The target was a MoaD/ThiS family protein from an Anaerolineales bacterium.

Target sequence: MTTISVTLYGRLRDYLPREQRGKTELPAGDAHTVAELLSALGIDESVMVAVNSEQEVAADHPLVAGDKVLVFAPAAGG

Starting minibinder sequence: MTIDDVLKEIRKLIEIVQAGRPADATIPVPKSFPINVELPKRAMDVLDDNGVAASVKIGDDYLYIVAPEAGLRITIRKEN

Structure prediction before any mutation:
């Protein structure tokens, strides 16, 4: 495994070309943490990130090749 | 109750908002129903496939989904 799999949901899909349907692969060497991954994609707004089965991980959460990252737009309130 | 049952209810709410009406509903699930990463992943796949851009908030006992421009609010909540 040499890449990190990323899926963006909702309005966050606008950070990628429409034909990618919110999905992209990043070389693992380009992002060693969630914060680096978000920067590589140009995402500087508040988001909720799940890595593999861990929901709502912190920005300093480490990333390795083969990780699956889900990025959601956060809802206020409830 | 399965996740597919929850997704079926979400699709019904999507039909309502696509017909031009607001939808605000709570979908109760049993205490044993897992509120984990799979639920928002699959729910958001359904919403995105239908052109509804939503935001989420997840807690131990609930998943909150909102798409204000569509007039859609969904709460999936564990029963007591």
């Amino acid at each position: 495994m040499t890449t990190i799999s990323v899926t963006l949901y909702g309005r966050l899909r606008d950070y990628l070309p429409r034909e990618q349907r919110g999905k992209t692969e990043l070389p693992a060497g380009d992002a060693h943490t969630v914060a680096e991954l978000l920067s590589a994609l140009g995402i500087d707004e508040s988001v909720m990130v799940a890595v593999n089965s861990e929901q709502e991980v912190a920005a300093d959460h480490p990333l390795v090749a083969g990780d699956k990252v889900l990025v959601f737009a956060p809802a206020a309130g409830g | 109750m399965t996740i597919d049952d929850v997704l079926k209810e979400i699709r019904k709410l999507i039909e309502i908002v696509q017909a031009g009406r607001p939808a605000d509903a709570t979908i109760p699930v049993p205490k044993s129903f897992p509120i984990n990463v799979e639920l928002p992943k699959r729910a958001m796949d359904v919403l995105d496939d239908n052109g509804v851009a939503a935001s989420v908030k997840i807690g131990d006992d609930y998943l909150y989904i909102v798409a204000p421009e569509a007039g859609l609010r969904i709460t999936i909540r564990k029963e007591n």

All structures and changes in binding were computational predictions, and none was checked by experiment.

## Variant 1: M44Q+D48N

M44Q+D48N, both in the binder's second helix, sent computed binding sharply down. In the starting design, M44 lay against target Y9 and F72, while D48 formed a salt bridge with target R13 and a hydrogen bond to the G10 backbone. The variant could not be placed reliably on the target. A polar amide beside two aromatic rings, the loss of charge, or both may have been responsible.

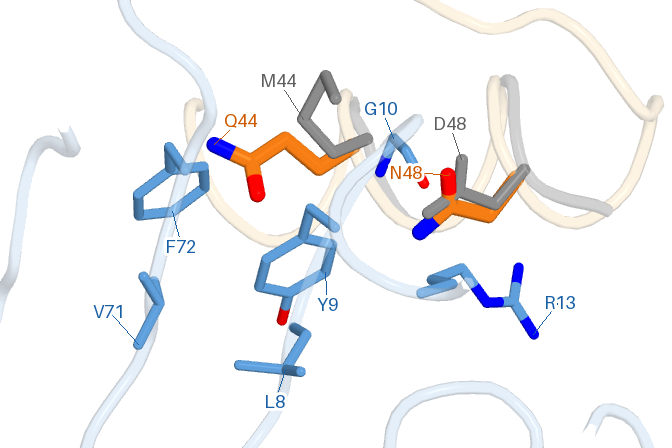
M44Q+D48N overlaid on the earlier pose near target Y9, G10, R13 and F72, with old side chains in gray, new ones in orange and target residues in blue. The close-ups each come from a single predicted structure, whose polar contacts are dashed; the description keeps to bonds found in a majority of the models.

## Variant 2: K41R+D48G

Computed binding also fell steeply with K41R+D48G, so the starting sequence remained the working design. Arginine kept the contact that K41 made from helix 2 to target L70. Glycine gave up the salt bridge and hydrogen bond of D48 and only grazed target R13, although binder D45 gained a hydrogen bond to target Y9. Glycine may have loosened the helix, but its effect could not be separated from that of arginine.

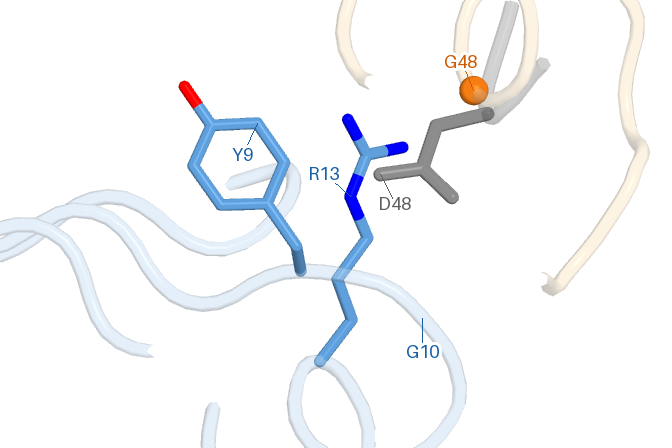
D48G beside target Y9, G10 and R13.

## Variant 3: I35L+D48A

With I35L+D48A, computed binding went up, and this variant became the working design. Alanine also gave up the polar bonds of D48, showing that they were dispensable here, but it suits a helix better than glycine does. In the loop before helix 2, I35 had brushed target Q55, whereas L35 made no consistent contact. Its neighbors engaged instead: binder N36 met Q55, and V37 gained contact with target E54 and a backbone hydrogen bond to Q55. A better seated loop may explain the gain, though neither mutation was tested alone.

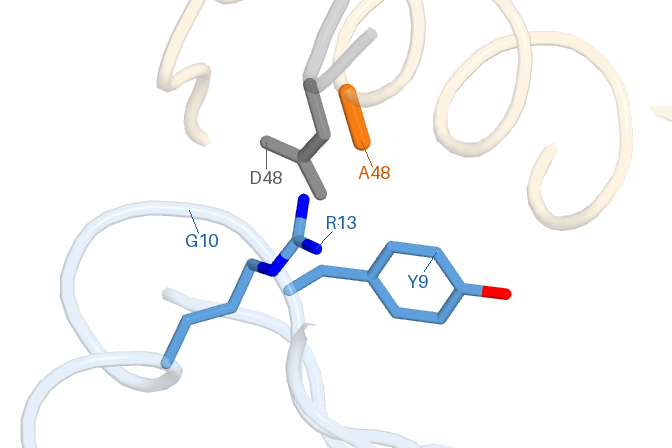
D48A beside target Y9, G10 and R13.

## Variant 4: M44F+A53Y

M44F+A53Y lowered computed binding greatly and was discarded. Binder M44 had contacted target Y9 and F72, and A53, in the loop after helix 2, had rested on target G10. No dependable model of the complex emerged. Two added rings may have been hard to accommodate in this version of the binder.

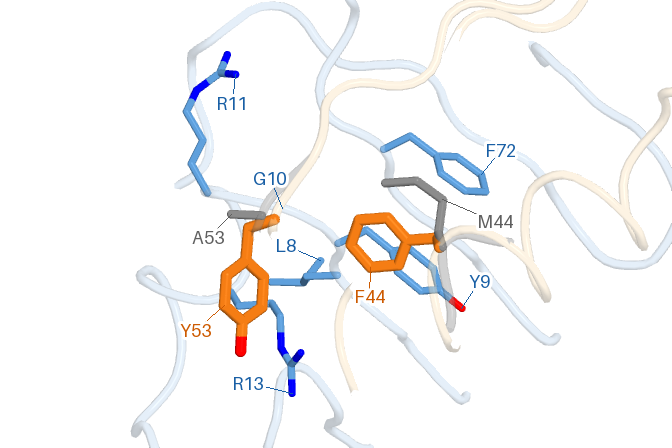
M44F+A53Y overlaid on the earlier pose near target Y9, G10, R13 and F72.

## Variant 5: D45G+Y64H

A large drop in computed binding followed D45G+Y64H. In the working design, D45 in helix 2 hydrogen-bonded to target Y9, and Y64 in strand 3 lay against target G78. The variant's placement was uncertain. Glycine necessarily removed the side chain facing Y9 and may have weakened the helix, while histidine offered a smaller, more polar ring.

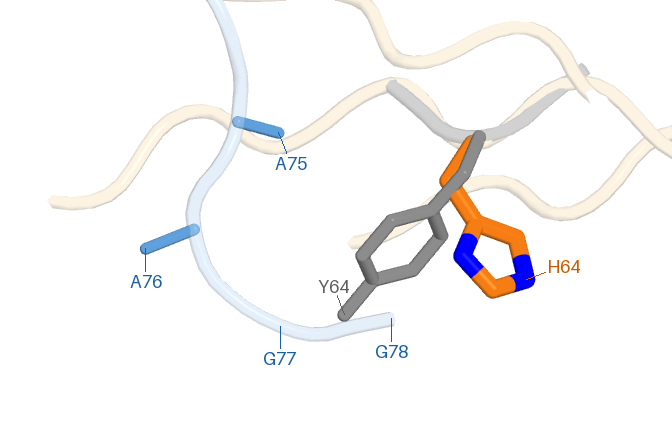
Y64H overlaid on the earlier pose beside target A75 through G78.

## Variant 6: D49Q+V56M

For D49Q+V56M, computed binding went far down. Binder D49 in helix 2 had no lasting target contact. V56 in strand 2, however, touched target M48 and F72 and formed backbone hydrogen bonds with A73 and A75. The variant had no well-defined binding mode. Replacing a β-branched, strand-favoring residue with flexible methionine may have disturbed that pairing, although D49Q could also have contributed.

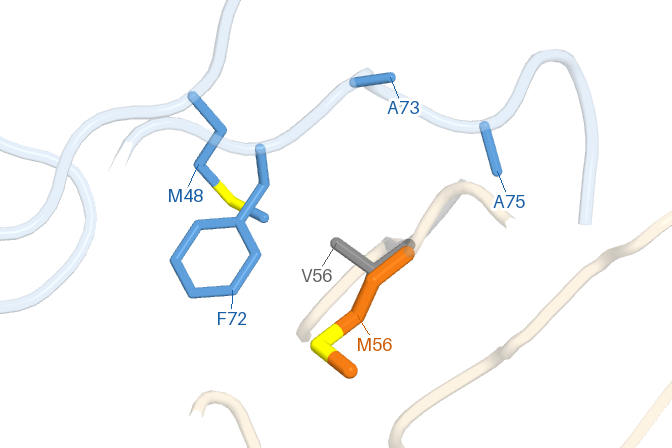
V56M overlaid on the earlier pose among target M48, F72, A73 and A75.

## Variant 7: P40I+A53Y

P40I+A53Y raised computed binding, and both mutations were carried forward. In helix 2, isoleucine retained proline's contact with target F72. Tyrosine kept alanine's contact with target G10 and also reached R13, whose long side chain can lie against an aromatic ring. Elsewhere, binder V37 and I58 gained contacts with target A50 and E56, respectively, while N36 lost target Q55 and V56 lost target M48.

A53Y had also been part of variant 4, so tyrosine was evidently acceptable with different partners. The gain could have come from its wider reach, from a better hydrophobic fit at position 40, or from both.

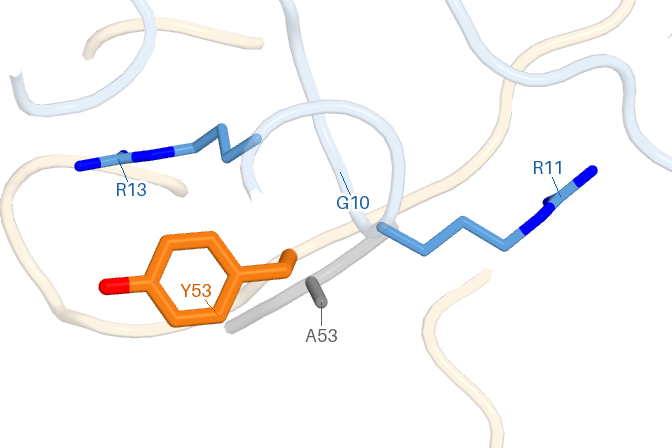
A53Y beside target G10, R11 and R13.

## Variant 8: L35A+K41M

Against the new working design, L35A+K41M brought computed binding down substantially. Binder L35 had by now acquired a backbone hydrogen bond to target Q55, and K41 still lay against target L70. Alanine could in principle make the same backbone bond, and methionine could cover a leucine, so these contacts did not explain the loss. The variant yielded no trustworthy pose to examine.

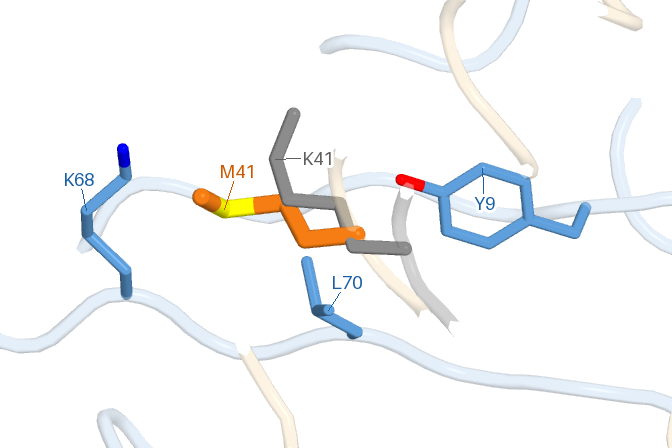
K41M near target Y9, K68 and L70.

## Variant 9: V37A+A48L

Computed binding dropped heavily with V37A+A48L. V37, early in helix 2, had nestled among target A50, S53, E54 and Q55, whereas A48 only skimmed target R13. The new complex could not be modelled with confidence. Alanine probably left the valine's site underfilled, though the added bulk at position 48 may also have mattered.

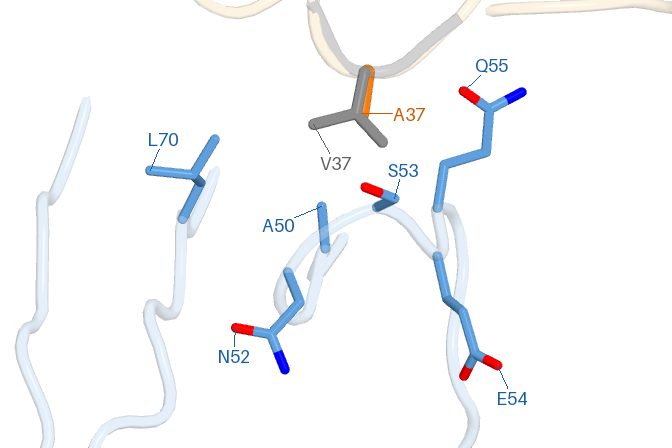
V37A overlaid on the earlier pose among target A50, S53, E54 and Q55.

## Variant 10: L35F+Y64M

L35F+Y64M left computed binding about level, and the working design was retained. F35 preserved the hydrogen bond to target Q55, as an interaction made through the backbone would allow. Y64 had contacted target G77 and G78, while M64 made only a glancing contact with A76. The aromatic contact with the target's tail therefore appeared nonessential, unless F35 compensated for its loss.

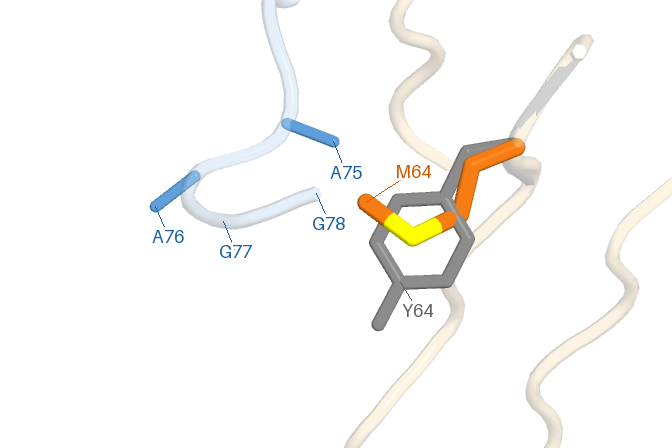
Y64M beside target A75 through G78.

## Variant 11: K41L+S55M

K41L+S55M drove computed binding far down. Binder K41 had contacted target L70, and S55 in strand 2 had sat against target A73 and A75. No reliable pose was obtained. Methionine may have crowded the closely paired backbones, and leucine removed both the reach and the charge of lysine. Either could account for the decline.

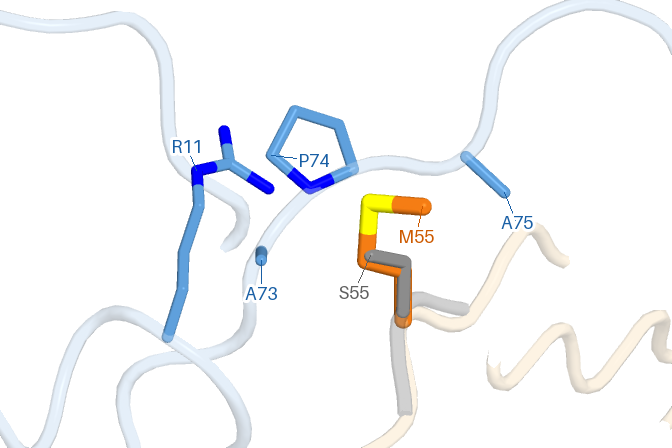
S55M overlaid on the earlier pose near target R11, A73, P74 and A75.

## Variant 12: M44G+A48D

Computed binding was essentially unchanged by M44G+A48D, which was not adopted. Glycine lost methionine's contact with target F72 and scarcely reached Y9. The restored D48 contacted Y9 and recovered its hydrogen bond to the target G10 backbone and its salt bridge with R13. Binder I40 also gained target M48, while Y53 lost R13. The recovered polar bonds may have offset the missing hydrophobic contact.

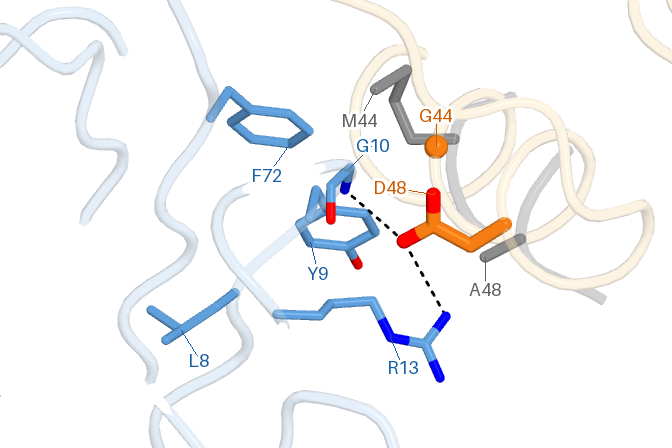
M44G+A48D near target Y9, G10, R13 and F72.

## Variant 13: K41R+V56A

With K41R+V56A, computed binding went down by a wide margin. Arginine again maintained the contact with target L70. Alanine kept the backbone hydrogen bonds to target A73 and A75 but no longer reached F72, suggesting that position 56 needed side-chain contact as well as backbone pairing. However, both variants containing K41R had fared badly, so arginine could not be cleared.

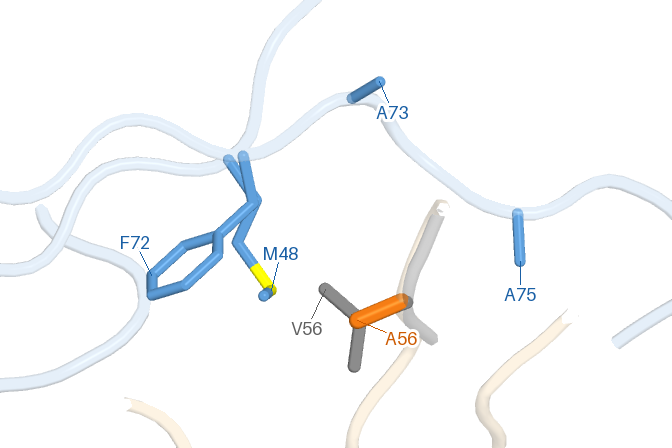
V56A among target M48, F72, A73 and A75.

## Variant 14: L35G+N36Q

The loop mutations L35G+N36Q produced a steep fall in computed binding. Q36 formed a hydrogen bond to target Q55, which N36 had touched only lightly. However, binder positions 35 and 37 both lost their backbone hydrogen bonds to Q55, and V37 lost contact with target E54. Glycine may have made the loop too flexible, at a cost that the new side-chain bond did not repay.

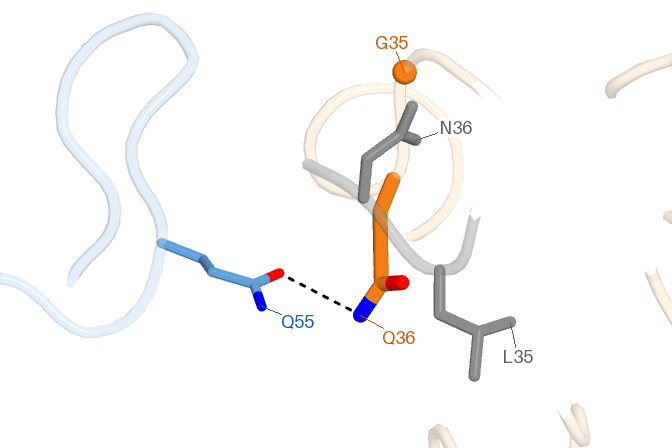
L35G+N36Q beside target Q55.

## Variant 15: V37K+V56N

V37K+V56N took computed binding far below that of the working design. Binder V37 had occupied the patch formed by target A50 and S53 through Q55, and V56 had lain against target F72. The variant's orientation remained unresolved. Both mutations put polar groups where compact hydrophobic side chains had been, and shielding those groups from water would probably have been costly.

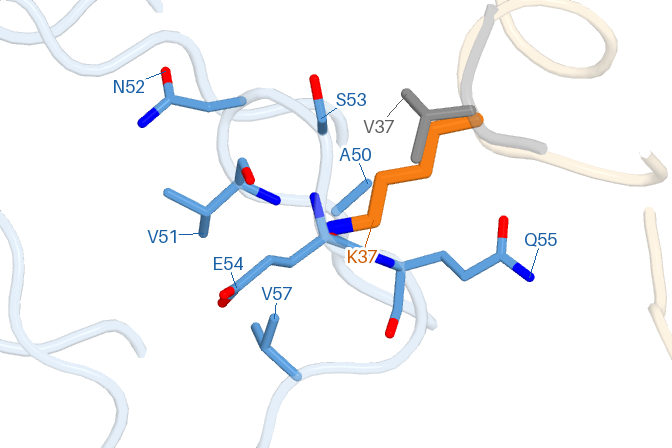
V37K overlaid on the earlier pose among target A50, S53, E54 and Q55.

## Variant 16: V37Q+A54Y

Computed binding went sharply down for V37Q+A54Y. Glutamine replaced the valine seated by target A50 and Q55, and tyrosine replaced a loop alanine that had only marginal contact with target G10. No credible pose resulted. Every replacement of V37 had accompanied a large loss, which suggested a preference for valine, although a second mutation was always present.

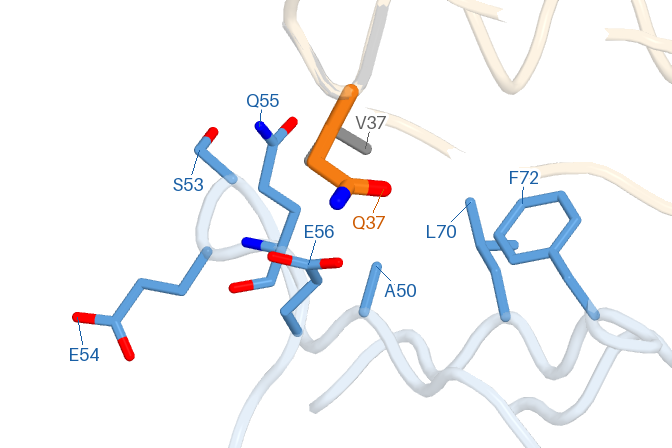
V37Q overlaid on the earlier pose near target A50, S53, E54 and Q55.

## Variant 17: M44F+V56I

M44F+V56I moved computed binding up and became the working design. F44 contacted target Y9 and F72, as methionine had. I56 retained the contact with F72 and the backbone hydrogen bonds to target A73 and A75. Because the partners were unchanged, any explanation was an inference: phenylalanine may have fitted the two target rings more closely, while isoleucine added hydrophobic bulk without giving up β-branching.

F44 and Y53, which had fared badly together in variant 4, now coexisted alongside I40 and I56. Their effect thus appeared to depend on the other residues around target F72.

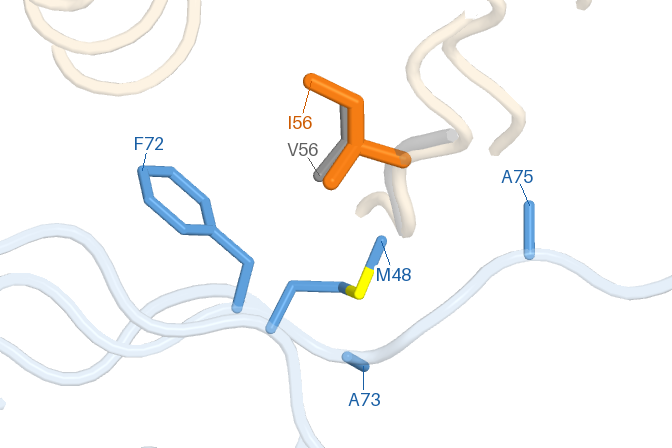
V56I among target M48, F72, A73 and A75.

## Final design

Variant 17 was the best design overall. It carried I35L+P40I+M44F+D48A+A53Y+V56I, its computed binding was far above that of the starting design, and its interface was predicted with confidence.

Final sequence: MTIDDVLKEIRKLIEIVQAGRPADATIPVPKSFPLNVELIKRAFDVLADNGVYASIKIGDDYLYIVAPEAGLRITIRKEN

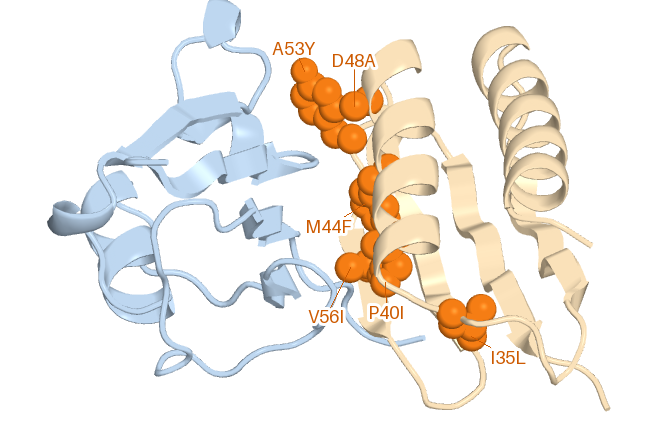
The final complex, with the target in pale blue, the binder in pale orange and side chains that differ from the start as orange spheres.

## What the predictions favored

The predictions favored hydrophobic coverage of target F72 and Y9, supplied by binder I40, F44 and I56. Position 56 did best with a β-branched side chain large enough to reach F72 while its backbone paired with target A73 and A75. A second anchor was the compact V37 against target A50 and S53 through Q55, supported by backbone hydrogen bonds from binder positions 35 and 37 to Q55. Leucine and phenylalanine both appeared acceptable at position 35.

Around these anchors, the favored binder placed an aromatic Y53 against target G10 and R13, lysine at 41 against L70, a hydrogen-bonding D45 by Y9, and a small S55 by A73 and A75. Binder K57 hydrogen-bonded to the target G77 backbone, and I58 and Y64 touched target E56 and G78, respectively. A salt bridge from position 48 to target R13 was optional, and alanine served well there.

The changes to avoid, each seen only alongside another mutation, were replacing V37 or K41, placing alanine, asparagine or methionine at 56, shrinking residue 35, enlarging S55, and putting glycine at 45 or 48. Added hydrogen bonds did not by themselves ensure better computed binding, and a pair of mutations disfavored in one design could be accommodated once nearby positions had changed.